Target, a type II toxin-antitoxin system VapC family toxin from a Deltaproteobacteria bacterium: MRGTSSVARLASHATGVGVADDLRWTIDTAPLLTYLAGSPQVLPRRARRALEAARAGRGRIGVCTVSLFEVALLAERGCVTLGRPFDAWCDLLERTPGLGLLPLERPHISEARALPLLRDPFDRLIAGTALALGLPLITPDRRIAGAGRLKIVW

Starting nanobody, numbered sequentially along the chain: DVQLQESGGGSVQAGGSLTLSCTASGLKFRMYLMGWYRQAPGKERELIATIDYKDSPGYKDSVQGRFIITRDNTGDNTKSTVTLQMNRLKPEDTAVYYCNTIEVLGGRQTWGQGTRVTVSS

Predicted structure:
């Protein structure tokens, strides 16, 4: 096996868990927030089925840590209500069945650099992470869908 | 504090249209994850449409393609209006409709009186 996902191998090695080997999707911040709000029923069927499968233990959805910072900024601006302090919110996110955190790594950034048409740096880094890992991205964003060889679940 | 007020309900024949409005005061909520819920007689309240902080809409399958949620944050930055355009209404859409903010990972919601929609055969 080539070390094309050396970041995922290092993360798996460091944590001692098989996160990388059961990781099947990545997710954009907006649909993540809809899901965490207990509202998966308003997501399209393909996105909803992926989230349901992950909740049932049939693969995991990777949440880029860039999304955590985006949520922090949204909460600071009053755009989302977390109902608790940010760090406690992150603890709950990390314990949510079927989700796993994906640290931002240099290969993710390298892939993001190849996506200059994505103006939002959060979208760009999240898409770059999905590309670097070779995983589909759960997102409604048509601009991300047009960013090349990225597979979209929506 | 955010004040939410629903309006626009009424009676309409099947196949008709209605537009509901939700006015939210409090600038800090202008880009909030907002939703429309409905509660039919004898049923649990259900979330049917959302609009996220990027103004991307989401819809339950039963209303997809018929209902359109939008948000207007223009003008006075102290107000936000979320609109639900309901087209091709069916008798099963009869319910009291509510708007609310949606809290992520739990939290308590408080509910207004809603706005009644009745769709006759």
């Amino acid at each position: 096996m080539r070390g094309t996902s050396s970041v995922a191998r290092l993360a798996s090695h460091a944590t001692g868990v098989g996160v990388a080997d059961d990781l099947r999707w990545t997710i954009d911040t907006a649909p993540l927030l809809t899901y965490l709000a207990g509202s998966p029923q308003v997501l399209p069927r393909r996105a909803r089925r992926a989230l349901e499968a992950a909740r049932a233990g049939r693969g995991r959805i990777g949440v880029c840590t860039v999304s955590l910072f985006e949520v922090a900024l949204l909460a600071e601006r009053g755009c989302v209500t977390l109902g608790r302090p940010f760090d406690a919110w992150c603890d709950l996110l990390e314990r949510t069945p079927g989700l796993g955190l994906l640290p931002l790594e240099r290969p993710h950034i390298s892939e993001a650099r190849a996506l200059p048409l994505l103006r939002d740096p959060f979208d760009r880094l999240i898409a770059g992470t999905a590309l670097a890992l070779g995983l589909p991205l759960i997102t409604p964003d048509r601009r991300i869908a047009g960013a090349g060889r990225l597979k979209i679940v929506w | 504090d955010v004040q939410l007020q629903e309006s626009g309900g009424g009676s309409v024949q099947a196949g008709g249209s209605l537009t509901l409005s939700c006015t939210a005061s409090g600038l800090k909520f202008r880009m909030y994850l907002m939703g429309w819920y409905r509660q039919a007689p004898g049923k649990e309240r259900e979330l049917i449409a959302t609009i996220d902080y990027k103004d991307s809409p989401g819809y339950k399958d039963s209303v997809q393609g018929r209902f359109i949620i939008t948000r207007d944050n223009t003008g006075d930055n102290t107000k936000s209006t979320v609109t639900l355009q309901m087209n091709r209404l069916k008798p099963e859409d009869t319910a009291v409709y509510y708007c609310n903010t949606i809290e992520v990972l739990g939290g308590r919601q408080t509910w207004g009186q809603g706005t009644r929609v009745t769709v006759s055969s």

All structures and binding effects described here were computed, not measured.

## Candidate 1: Y59F

The short version for Y59F: likely no change in predicted binding. This CDR2 residue made a backbone-to-backbone hydrogen bond with target V42 as either tyrosine or phenylalanine, which may be why the hydroxyl was dispensable. The starting design remained the incumbent.

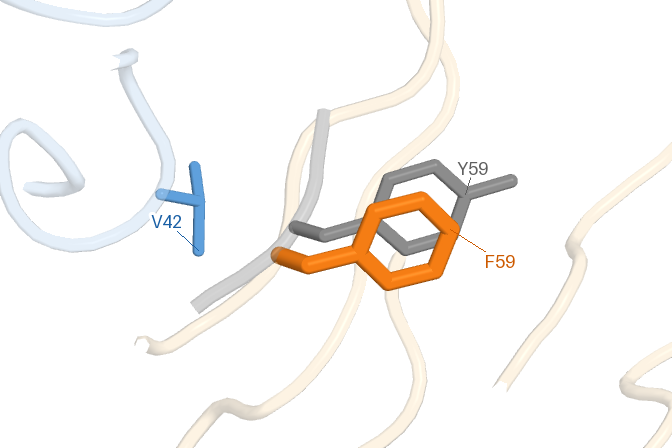
Y59F beside target V42, with the old side chain gray, the new one orange and the target blue. These views use one predicted model apiece and draw its polar contacts as dashes; the discussion ignores those that don't recur across predictions.

## Candidate 2: G58K

With G58K, the binder was predicted to bind far less tightly than the incumbent. The CDR2 glycine had only grazed target V42, and the lysine variant could not be placed reliably on the target. There may be no room here for a long, charged side chain.

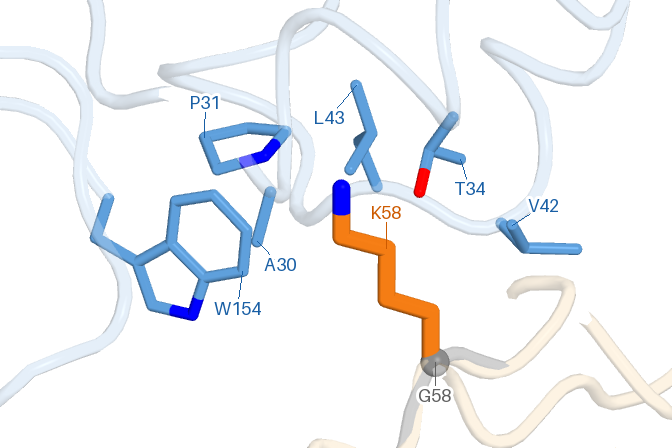
G58K laid onto the incumbent's pose, near target A30, P31, T34, V42, L43 and W154.

## Candidate 3: L33I

Basically, L33I left predicted binding where it was. The binder's CDR1 leucine had brushed target L33, T34, A37 and C79, whereas isoleucine packed against target L33 and V80. The closer hydrophobic contact brought no evident advantage, and leucine stayed.

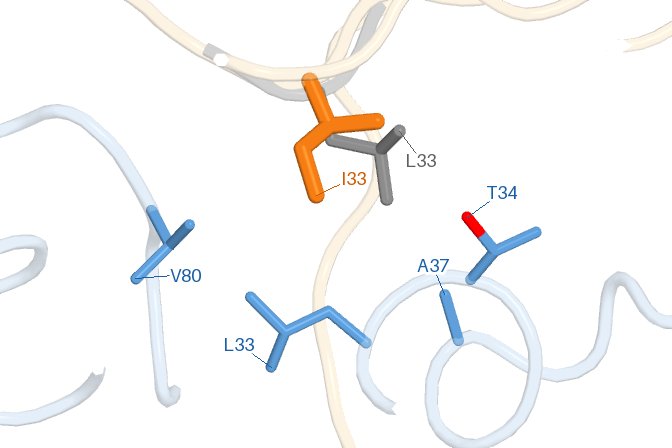
Binder substitution L33I with target L33, T34, A37 and V80.

## Candidate 4: L105M

L105M appeared to improve modelled binding and gave a new incumbent. Like leucine, the CDR3 methionine lay against target L36, W89 and L92, with its backbone hydrogen-bonded to target L36 and R84. It also reached target L93, suggesting that the longer, flexible side chain fitted this helical hydrophobic patch better in this design.

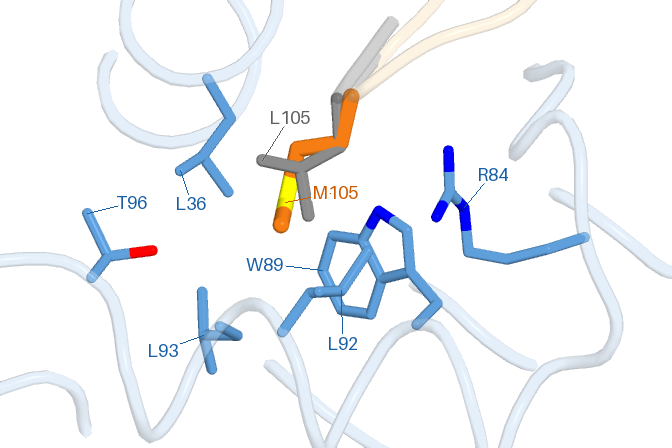
L105M among target L36, R84, W89, L92, L93 and T96.

## Candidate 5: G106E

The binder with G106E was predicted to underperform the incumbent. Like glycine, the CDR3 glutamate only skimmed target R84, forming no salt bridge despite the opposite charge. Binder M105 lost its backbone hydrogen bond to that arginine, perhaps because glycine's flexibility had helped position the loop.

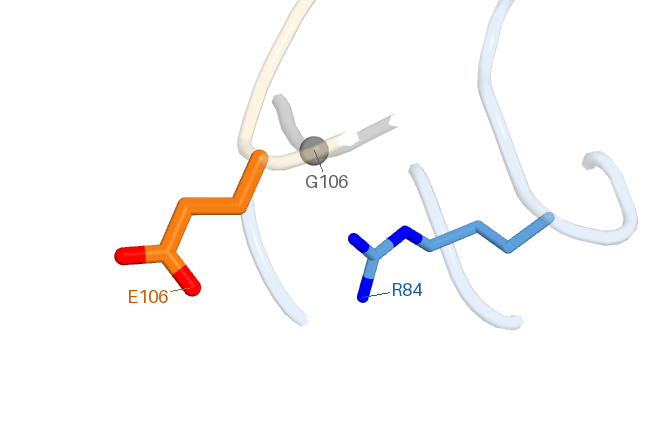
G106E beside target R84.

## Candidate 6: V104G

The short version for V104G: much worse predicted binding. The CDR3 valine had nestled against target L33, L36, V80 and W89 and hydrogen-bonded to the backbone of target T81. Glycine made only faint contact with target L36 and A37.

Binder M105 also lost its backbone bond to target L36, and binder D61 its salt bridge to target R45. Removing the side chain probably both emptied a hydrophobic site and loosened the loop.

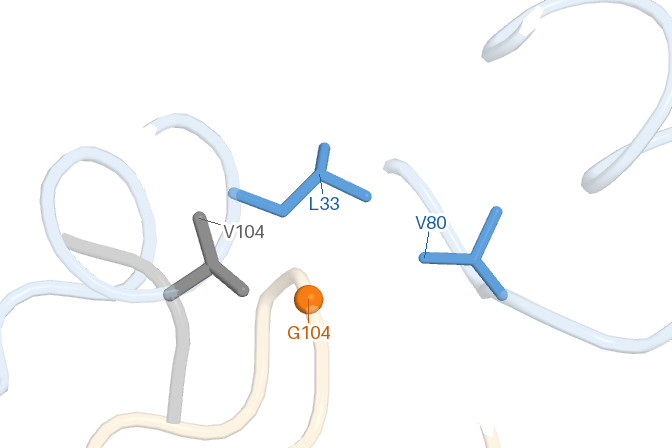
V104G with target L33 and V80, the old binder laid onto the new pose.

## Candidate 7: L33P

With L33P, the binder was expected to bind about as tightly as the incumbent. Proline rested on target V80, binder F29 gained packing on target C79, and binder Y32 gained a hydrogen bond to target T81. Backbone bonds from binder Y32 to target C79 and binder M105 to target L36 disappeared. Gains and losses may have cancelled, and leucine was kept.

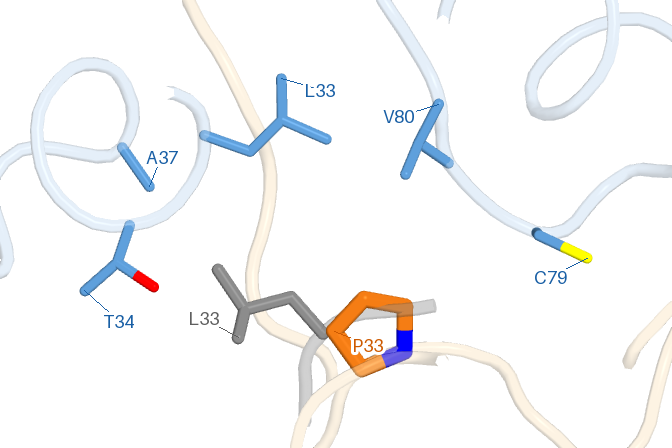
Binder substitution L33P with target L33, T34, A37, C79 and V80.

## Candidate 8: S56T/I102L

Basically, S56T/I102L pushed computed binding upward, and both substitutions were carried forward. In CDR2, threonine packed against target P140, which serine had scarcely reached. In CDR3, leucine settled on target A37, where isoleucine had only grazed target A37 and S39.

Binder Y32 traded its backbone bond with target C79 for a hydrogen bond to target T81, and binder D61 lost its salt bridge to target R45. Closer nonpolar packing plausibly outweighed the losses, but neither substitution was tested alone.

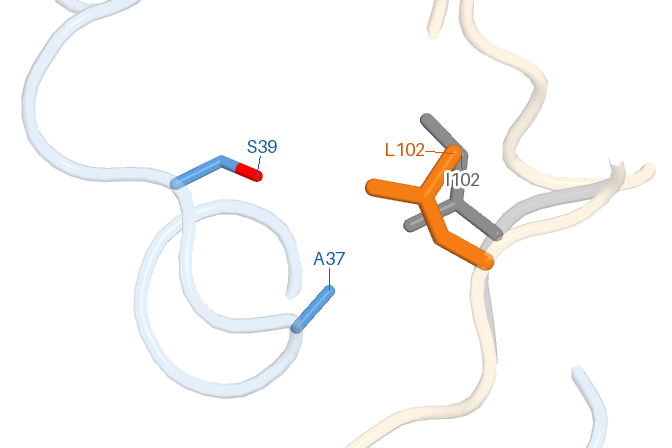
I102L beside target A37 and S39.

## Candidate 9: V104D/M105I

V104D/M105I appeared to impair modelled binding. Aspartate gave up valine's packing on target L33, L36 and W89 and its backbone bonds to target T81 and W89, instead contacting target L82 and hydrogen-bonding to the G83 backbone. Isoleucine still lay on target L36 and L92 but lost W89, L93 and the backbone bond to L36. A charge probably suits this hydrophobic site poorly, though either substitution could have caused the decline.

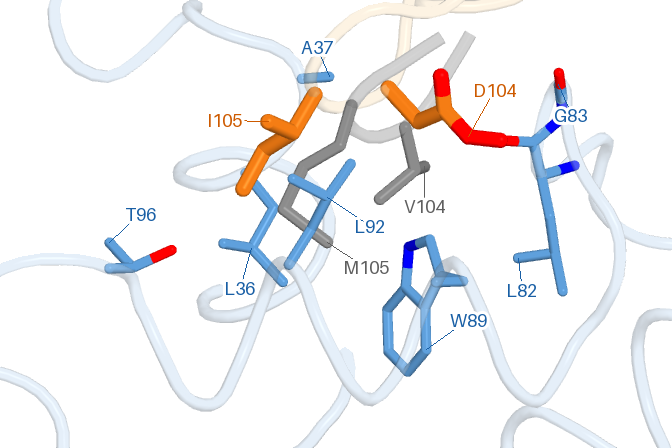
V104D/M105I among target L36, A37, L82, G83, W89, L92 and T96.

## Candidate 10: T50D

The binder with T50D fell far below the incumbent in predicted binding. The CDR2 threonine had leaned on target V42, and the aspartate variant yielded no trustworthy binding arrangement. Burying a carboxylate against valine would strip away water without supplying a polar partner, a plausible cause.

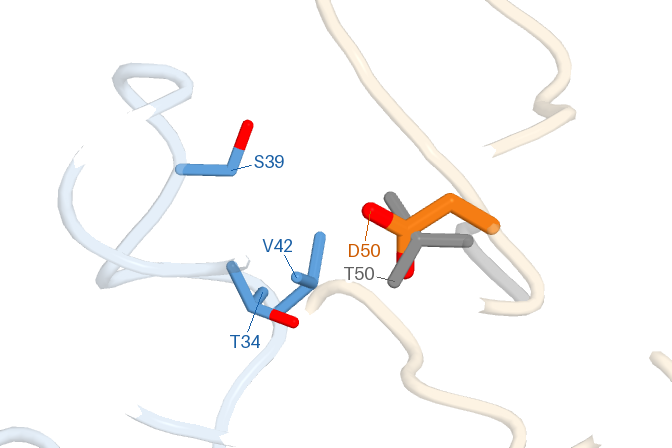
T50D laid onto the incumbent's pose, near target T34, S39 and V42.

## Candidate 11: R30Y/M105W

The short version for R30Y/M105W: likely no change in computed binding, so neither was kept. In CDR1, tyrosine brushed target R77, where arginine had made no lasting contact. Tryptophan covered the same hydrophobic residues as methionine but lost the backbone bond to target R84. Binder V104 also lost its packing on target L33 and its bonds to target T81 and W89. The patch seemed to accept the larger ring, possibly at its neighbor's expense.

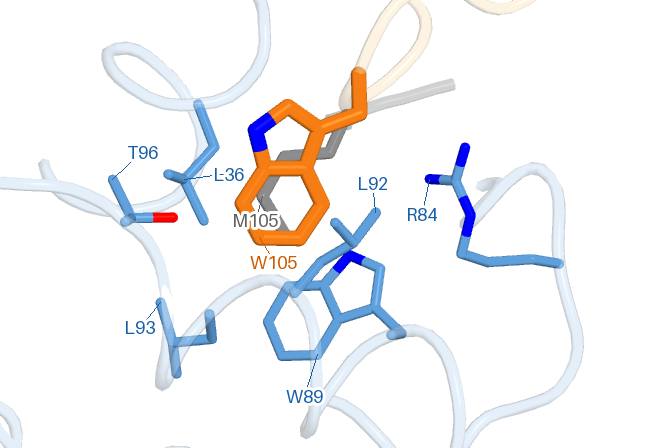
M105W among target L36, R84, W89, L92, L93 and T96.

## Candidate 12: M105L

With M105L, the binder was predicted to hold the target about as tightly, and methionine stayed. Leucine now reproduced methionine's contacts, including target L93, although binder Y32 lost its hydrogen bond to target T81. Methionine's earlier advantage may therefore have depended on the surrounding sequence, which had since acquired S56T/I102L.

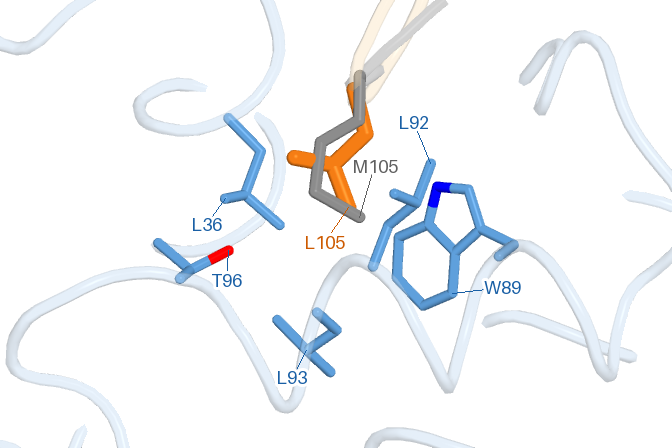
M105L among target L36, W89, L92, L93 and T96.

## Candidate 13: D52N

Basically, D52N moved predicted binding nowhere and was set aside. The CDR2 aspartate had lightly touched target A30 and T34, and asparagine just reached A30. With so little contact, the charge apparently mattered little.

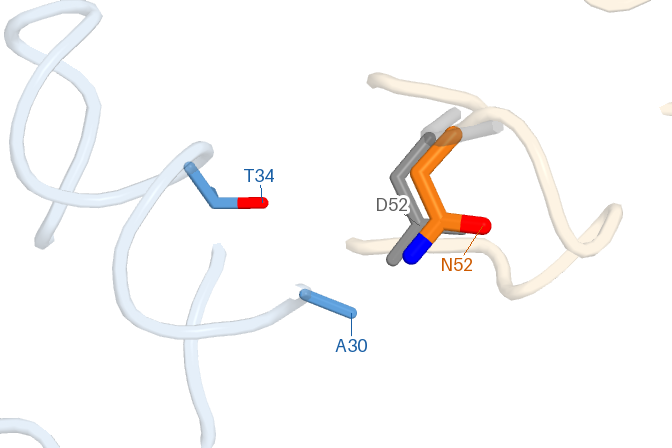
D52N beside target A30 and T34.

## Candidate 14: E103Q

E103Q appeared to improve computed binding and joined the incumbent. Glutamate and glutamine both lay against target T81 from CDR3, while binder K28 in CDR1 gained packing on target R77. Removing the charge may have shifted the fit, but the local contacts did not explain the gain.

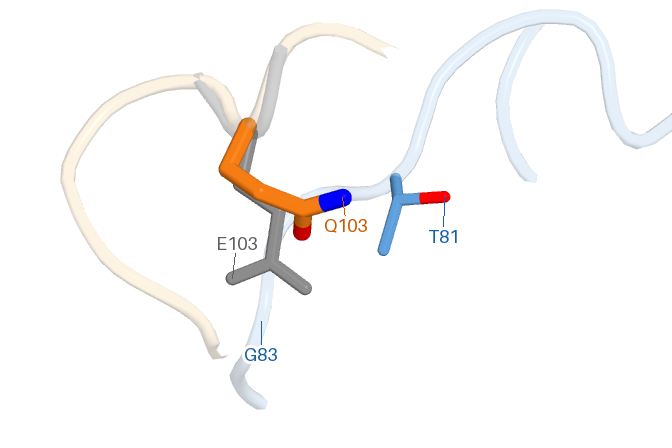
E103Q beside target T81 and G83.

## Candidate 15: V104S

The binder with V104S was predicted to underperform the incumbent. Serine kept the backbone bond to target T81 and still packed on and hydrogen-bonded to target W89, but lost target L33 and L36. In CDR1, binder K28 left target R77, while binder F29 lost its packing and binder L33 its backbone bond with target C79. Together with the glycine and aspartate variants, this suggested that position 104 needs nonpolar bulk.

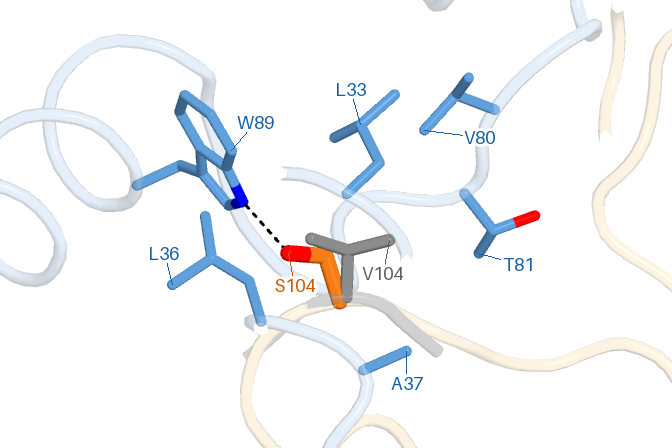
V104S among target L33, L36, A37, V80, T81 and W89.

## Candidate 16: Y32N

The short version for Y32N: likely better binding by prediction, and the substitution was kept. The CDR1 tyrosine had covered target G78 and C79, while asparagine contacted only C79. Binder F29 gained packing on target G78, and binder Y53 on target C79. However, Y53 lost its hydrogen bond to target E70, and binder K60 its contact with target Q41. The smaller residue may have let nearby aromatic rings settle onto the target loop.

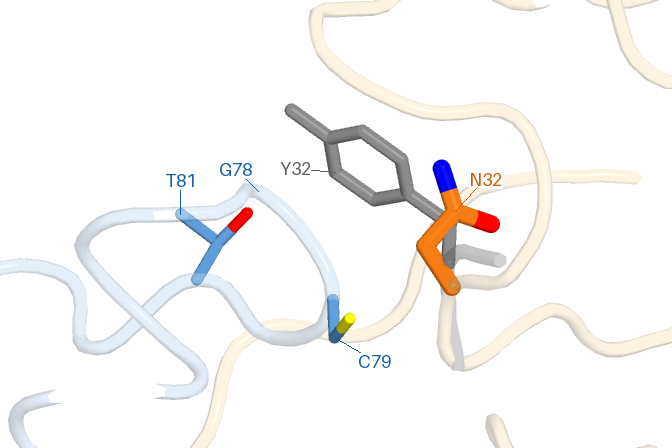
Y32N beside target G78, C79 and T81.

## The final design

Candidate 16 was the best overall, carrying Y32N/S56T/I102L/E103Q/L105M. It was predicted to bind far better than the starting nanobody, with a confidently modelled interface.

Final sequence: DVQLQESGGGSVQAGGSLTLSCTASGLKFRMNLMGWYRQAPGKERELIATIDYKDTPGYKDSVQGRFIITRDNTGDNTKSTVTLQMNRLKPEDTAVYYCNTLQVMGGRQTWGQGTRVTVSS

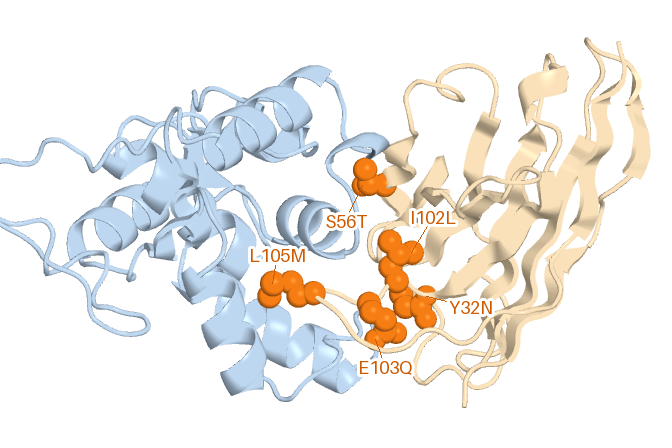
The final complex, with the target pale blue, the binder pale orange and the Y32N/S56T/I102L/E103Q/L105M side chains as orange spheres.

## What this target wants from a binder

The predictions favored a hydrophobic CDR3 anchor on target L33, L36, W89, L92 and L93, supported by hydrogen bonds from the binder's backbone to target L36, T81, R84 and W89. Valine was the best residue tried at binder position 104. Position 105 was more permissive, accepting methionine, leucine in the later background, or tryptophan alongside R30Y. Neutral glutamine was preferred to glutamate at 103, and L102 and T56 were favored as a pair, against target A37 and P140.

Along target E76 to V80, the favored arrangement combined a compact N32 with packing from binder K28, F29 and Y53 and a backbone bond from binder L33. Binder L47, T50 and the Y59 backbone held target V42. Binder K54 and D61 formed salt bridges with target D123 and R48, though neither was varied.

The predictions argued most strongly against lysine at binder position 58, aspartate at 50 and glycine at 104. They also disfavored polar residues at 104 and glutamate in place of G106.